# Shaping an antibody against a Comamonas DUF1488 protein

A loop methionine stands out in the site on this target, a DUF1488 family protein from Comamonas. Around it lie a strand tyrosine, nonpolar helix residues and several charged side chains. The binder is an antibody Fv.

Target sequence: MDQMDAGATYAMSPRRVVFEYQANNEARSAAISGDALERLTGAKDLAGAQQSLEAYRAHWQEIHGLAATKHDQGQEPVVIRVGDIPAS

Starting design: VH: EVKLQESGGGLVQPGGSLKLSCATSGFTFSSYDMYWVRQTPEKRLEWVAYIRADGSVTYYPDTVKGRFTISRDNAKNTLYLQMSRLKSEDTAMYYCARLIEGYDGWYWGQGTTVTVSS VL: DIVLTQSPSSLSASLGDTITITCHASQNVENYLSWYQQKPGNIPKLLIYKASNLYTGVPSRFSGSGSGTGFTLTISSLQPEDIATYYCQQNFSFPLTFGGGTKLEIK

In silico complex, binder last:
């Protein structure tokens, strides 16, 4: 059963949120880049840890879904980048 | 090796302007967010500007907002700080800084001194 | 703005002592707090990031602890090279802010 990672962390270099997610009863680690997070959420400029983590927590289900898709495509480690975000 | 070399400091009267430069080498400058940090004569450390790698986002503390402008020229691997309406409180050693990959900390340049005095 | 208040502002101790320096944040910064060491005449050097993780090459006699609003830097078995001013710095939210520093002298 997957759930929002309350222990997700922010890293400054490169800007990203690192999180764990569940897929096929396995815990996996992934990241979403700051640029990808902004694109996904529509946020103009996520600044620092507080805003980036809040954006992750508000959109965690879609973010975990993208991570699972990239993992199924054979990517390790999984990093969700701007190119992974569907154009709206 | 990472190199950060500031220049452009000097003595200026209150109300004056200066433009600081930070020449960089030893890394892909366009891939890194950049910062300016200053240290006052009283040894207080203050962050004063941030710019994203592509230049699209800048941030400033209220103490300098509206008076300082950070910019970058990625083709020249150079970071800038335009300072205007300078006050005596702006007297400090000014450092450009880049994040250390994988850690929440900075590589610091050697600094350039700005003195605002009548 | 998140204000960081360091205590004490200065400290004198003997070689071999264990000392602690505290940093209080005016708002919750989770664990996004770093410690810097600035030796006389030098630029600041990262010691600890994310509250408790030692930067590469930092001796294990340095340790950090805390989360939320209260943080501690501990230096055990003080050495002569530990003469420095120590700063905390939060990177949880902009504006990024520093503590006022703690000047350490060794008797």

Every structure and binding outcome here is computed, not measured. Antibody residues carry H: (heavy) or L: (light), and target residues have no prefix. Numbering is sequential along each chain.

## H:D104M

H:D104, in CDR-H3, rests against the loop methionine, M12. With methionine in its place, would the antibody be predicted to hold the target more firmly than the starting design does?

Yes, more firmly, and the substitution is kept. The contacts do not explain why: H:M104 finds no steady partner in this model, and L:N91 loses touch with M12.

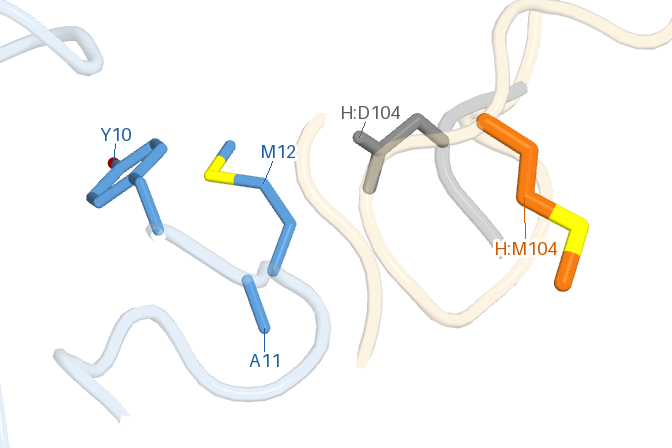
H:D104M beside Y10, A11 and M12, with the old side chain gray, the new one orange and target residues blue. Only one of the repeated predictions is pictured each time, with dashes for its possible hydrogen bonds; the discussion ignores those that don't recur across predictions.

## H:Y103W/L:E30R

H:Y103 in CDR-H3 lies against Y10 and M12, while L:E30 in CDR-L1 forms a salt bridge with R57. True or false: this mutant is predicted to outperform the best design so far?

False, it falls far short, with no reliable binding pose. Arginine probably repels R57 and tryptophan may crowd its neighbors, but their effects cannot be separated.

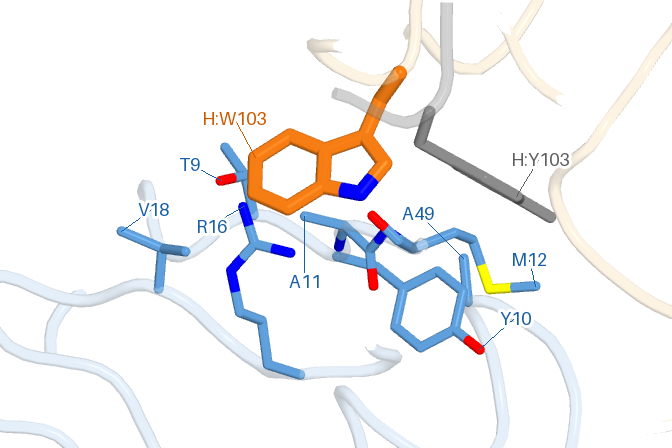
H:Y103W laid onto the earlier pose, near Y10, M12 and R16.

## L:Y32K

L:Y32, in CDR-L1, nestles against Y10, A49 and L53 and hydrogen-bonds to the Y10 backbone. Does lysine here leave the target more firmly bound in the prediction?

No, far less firmly. The model cannot place the antibody with confidence. A flexible, charged side chain is probably a poor cover for this largely nonpolar patch.

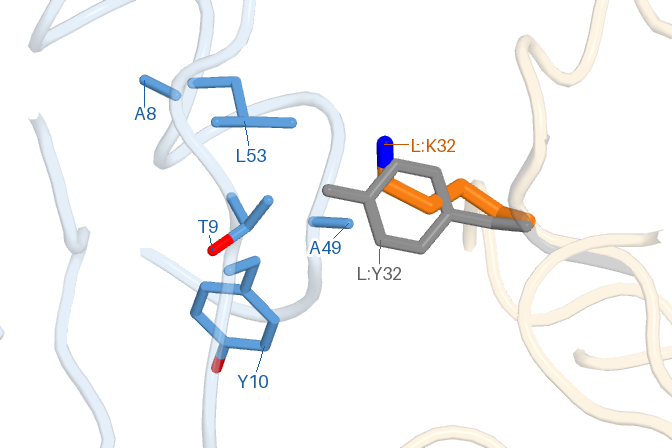
L:Y32K laid onto the earlier pose, near Y10, A49 and L53.

## H:D33I/L:Y32M

H:D33 in CDR-H1, initially paired with R15, now touches M12. L:Y32 covers Y10, A49 and L53. Does this mutant weaken or strengthen the computed association?

It weakens it greatly, leaving no dependable pose. Methionine may lack the flat face that the patch suits, although H:D33I could also contribute.

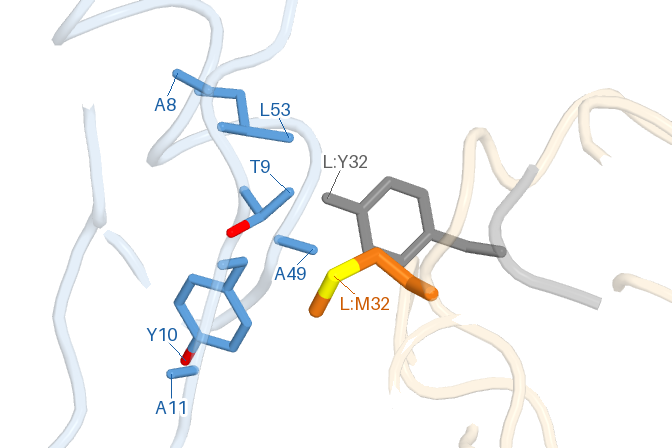
L:Y32M with Y10, A49 and L53.

## H:L99D/H:G102S

In CDR-H3, H:L99 leans on M12 and H:G102 grazes it. With these substitutions, how would the antibody be expected to fare against the best design so far?

Likely better, and both carry forward. H:D99 still touches M12 and adds a hydrogen bond to S13, while H:S102 bonds to R16. Polar partners seem to suit the surroundings of M12, though neither substitution earns sole credit.

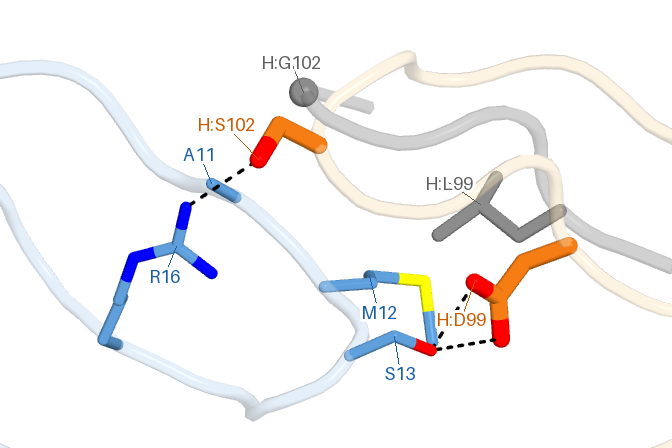
H:L99D/H:G102S with M12, S13 and R16.

## L:Y32A/L:F94L

L:Y32 spans Y10, A49 and L53, and L:F94 in CDR-L3 meets A47. How should this mutant rank against the best design so far in predicted binding?

Far below it, and no convincing complex emerges. Alanine probably leaves the patch uncovered, and losing the L:F94 ring may add to the cost.

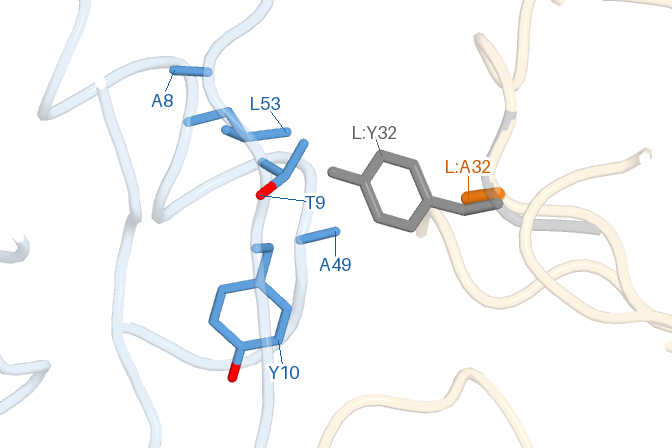
L:Y32A laid onto the earlier pose, near Y10, A49 and L53.

## L:E30K/L:Y32H

L:E30 pairs with R57, close to where L:Y32 meets Y10, A49 and L53. With lysine and histidine there, would the modelled antibody hold on more firmly?

No, much less firmly, and its placement becomes uncertain. Lysine would face a like charge, and histidine offers a smaller, more polar ring. Either could be responsible.

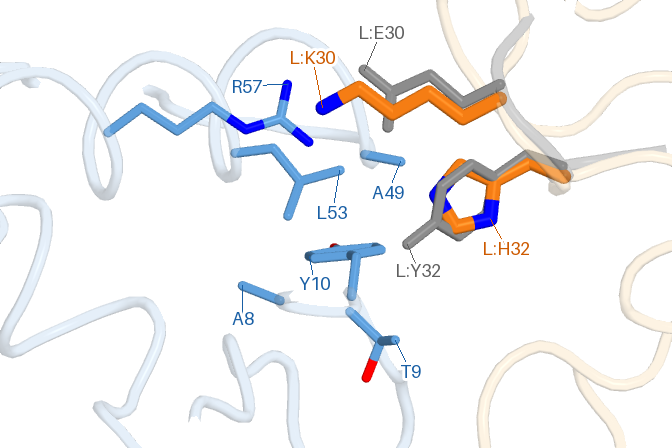
L:E30K/L:Y32H laid onto the earlier pose, near Y10, L53 and R57.

## H:S31W/L:F94I

H:S31 in CDR-H1 only brushes S13, while L:F94 rests on A47. True or false: this mutant is predicted to bind better than the best design so far?

False, it does worse. H:W31 makes no lasting contact, and L:I94 still reaches A47. The contacts leave the cause unclear, though isoleucine may cover this loop less well than a ring.

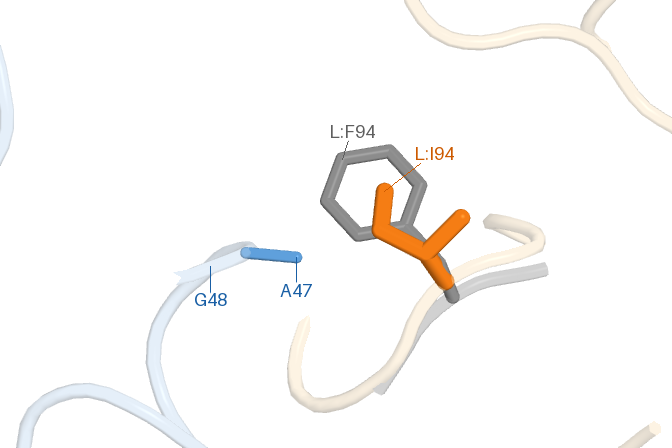
L:F94I with A47 and G48.

## H:Y32R/H:Y59W

H:Y32 in CDR-H1 touches S13. H:Y59 in CDR-H2 lies on A47 and hydrogen-bonds to the D45 backbone. Do these substitutions leave the target more firmly bound in the model?

No, less firmly. H:R32 still touches S13, H:W59 meets A47 and Q51, and H:Y50 gains contact with A47. The bond to D45 disappears, however, which may outweigh the added packing.

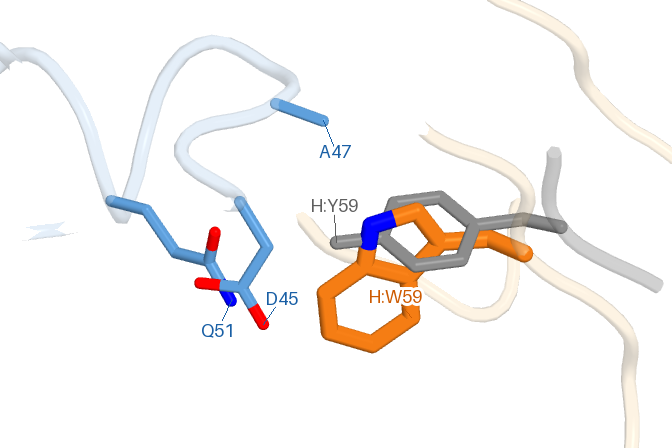
H:Y59W with D45, A47 and Q51.

## H:V57K/L:Y32F

H:V57 in CDR-H2 sits against D45. L:Y32 covers Y10, A49 and L53 and bonds to the Y10 backbone. Does this mutant weaken or strengthen the predicted association?

It strengthens it, and both substitutions are kept. L:F32 gives up the hydrogen bond but covers the same patch, and H:K57 stays against D45. Elsewhere, H:E101 gains a backbone hydrogen bond with M12, and L:K50 bonds to T9. Lysine may complement the acidic D45 while phenylalanine preserves the packing, but their shares are unknown.

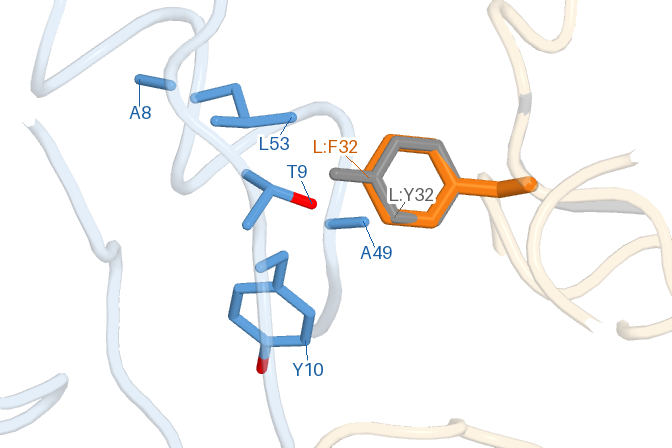
L:Y32F with T9, Y10, A49 and L53.

## L:F32L

L:F32 now lies across Y10, A49 and L53. With leucine there, how would the antibody be expected to fare against the best design so far?

Likely worse. L:L32 only skims T9, Y10 and A49, and L:F92 no longer packs against A49. Nonpolar character alone seems insufficient without the ring's reach and breadth.

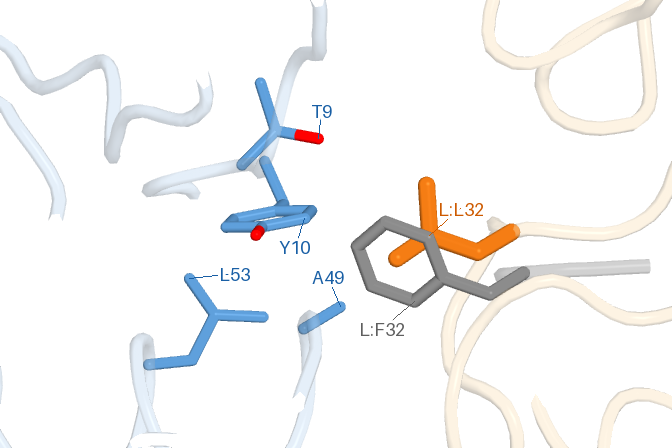
L:F32L with T9, Y10, A49 and L53.

## H:E101R/H:S102G

In CDR-H3, H:E101 bonds backbone to backbone with M12, and H:S102 bonds to R16. Where should this mutant rank against the best design so far in computed binding?

About level, and it is not adopted. Those bonds vanish, leaving H:R101 brushing M12 and S13, and H:G102 brushing M12. The bonds may be dispensable, or the substitutions may offset each other.

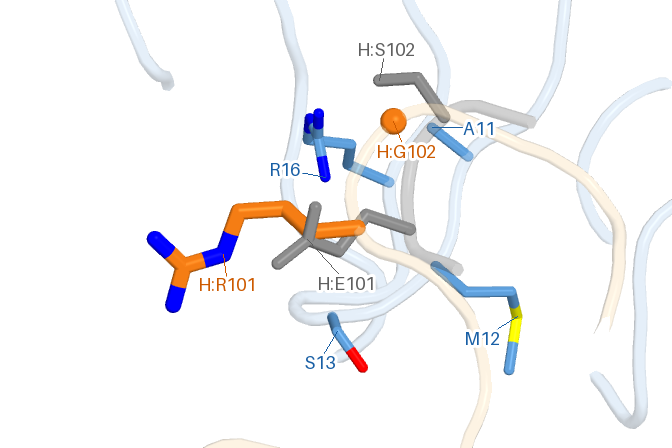
H:E101R/H:S102G with M12, S13 and R16.

## H:K57Y

H:K57 rests against D45. With tyrosine instead, would the antibody be predicted to grip the target more firmly?

No, far less firmly. H:Y57 still touches D45, while H:M104 loses a contact it had acquired with A11. Lost positive charge may matter, but neutral valine served here earlier, so the ring's bulk may also be at fault.

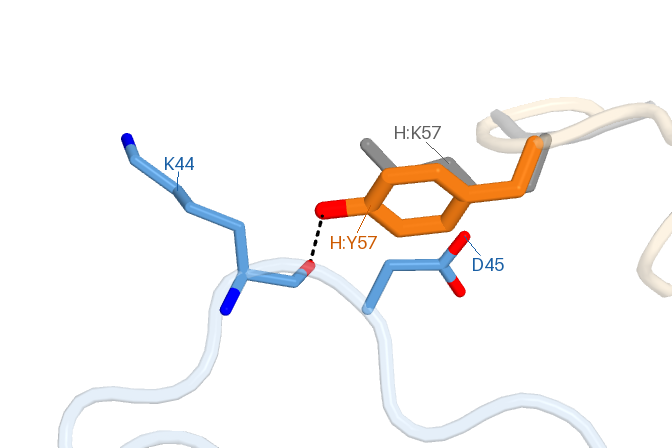
H:K57Y with K44 and D45.

## H:D33I/H:R52K

H:D33 touches M12. H:R52 in CDR-H2 forms salt bridges with E38 and D45 while lying against the like-charged R15. True or false: this mutant is predicted to outperform the best design so far?

False, it underperforms. H:I33 keeps the M12 contact and adds a backbone hydrogen bond to S13. H:K52 stays near R15 but pairs with D35 instead, and H:K57 leaves D45 for the K44 backbone. Arginine's broad charged tip may span E38 and D45 better, though H:D33I could share the blame.

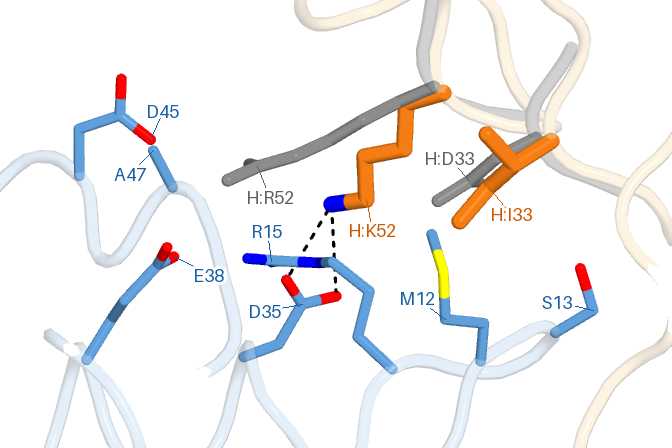
H:D33I/H:R52K with M12, S13, R15, D35, E38 and D45.

## H:D33L/L:F32Y

H:D33 contacts M12, and L:F32 covers Y10, A49 and L53. Do leucine and tyrosine leave the target more firmly bound in the prediction?

No, less firmly. H:L33 touches M12 and R15 and makes a backbone hydrogen bond to S13. L:Y32 regains its bond to the Y10 backbone, while L:K50 loses its bond to T9. Removing an acid near R15 may be costly, but so may restoring the hydroxyl.

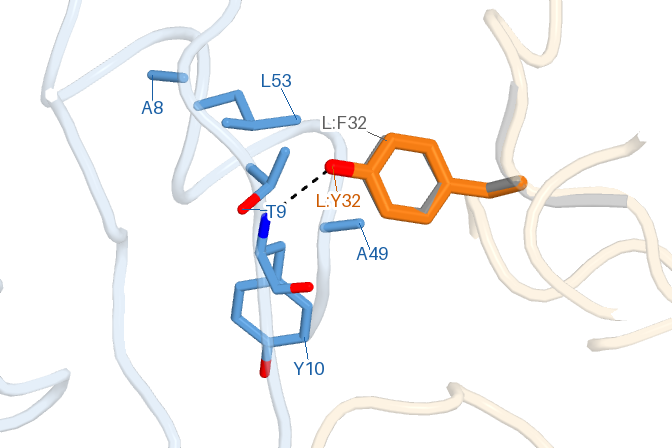
L:F32Y with T9, Y10, A49 and L53.

## H:Y59K/L:E30Q

H:Y59 bonds to D45 and lies against both D45 and A47, while L:E30 pairs with R57. Does this mutant weaken or strengthen the modelled association?

It weakens it sharply. H:K59 scarcely reaches A47, and L:Q30 merely grazes L53. The backbone bond with M12 passes from H:E101 to H:S102, and H:E101 now touches S13. Losing the tyrosine's contacts and the salt bridge together probably explains the drop.

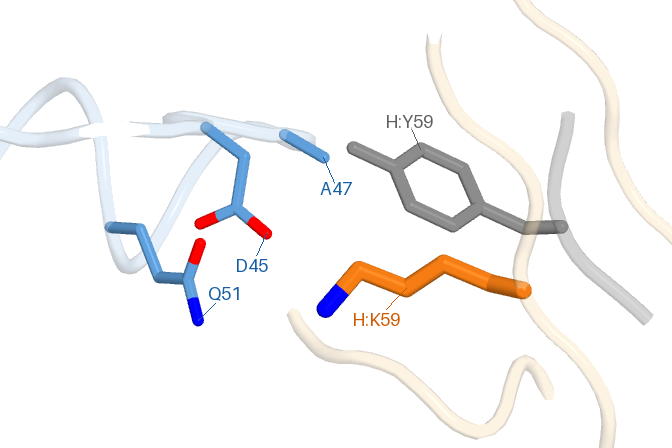
H:Y59K with D45, A47 and Q51.

## What this target wants from a binder

The best design overall carries H:V57K/H:L99D/H:G102S/H:D104M/L:Y32F. It is predicted to bind far better than the starting design, and its interface is modelled with confidence.

Final design: VH: EVKLQESGGGLVQPGGSLKLSCATSGFTFSSYDMYWVRQTPEKRLEWVAYIRADGSKTYYPDTVKGRFTISRDNAKNTLYLQMSRLKSEDTAMYYCARDIESYMGWYWGQGTTVTVSS VL: DIVLTQSPSSLSASLGDTITITCHASQNVENFLSWYQQKPGNIPKLLIYKASNLYTGVPSRFSGSGSGTGFTLTISSLQPEDIATYYCQQNFSFPLTFGGGTKLEIK

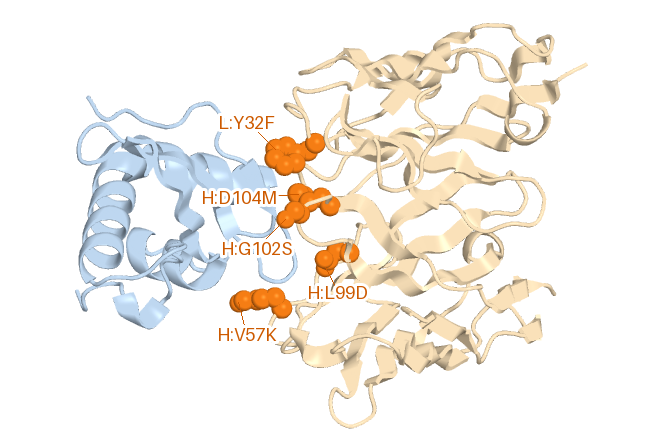
The whole final complex, with the target pale blue, the antibody pale orange and side chains that differ from the start as orange spheres.

The predictions favor a broad aromatic ring at L:32 over Y10, A49 and L53: phenylalanine in the best design, with tyrosine also workable. Nearby, L:F92 and L:F94 cover the stretch from A47 to Q50. Around M12, they favor mixed chemistry, with nonpolar H:M104 ultimately settling against Y10, A11 and M12, and polar H:D99 bonding to S13. H:101 and H:102 appear more tolerant.

They also favor matched charges, with acidic L:E30 facing R57, H:R52 spanning E38 and D45, and H:K57 beside D45. H:Y59 supplies both a ring for A47 and a hydrogen bond to D45.

The clearest things to avoid, judging by single substitutions, are lysine or leucine at L:32 and tyrosine at H:57. Replacing L:E30, L:F94, H:D33, H:R52 or H:Y59 also accompanies weaker predicted binding, though that evidence comes only from paired substitutions.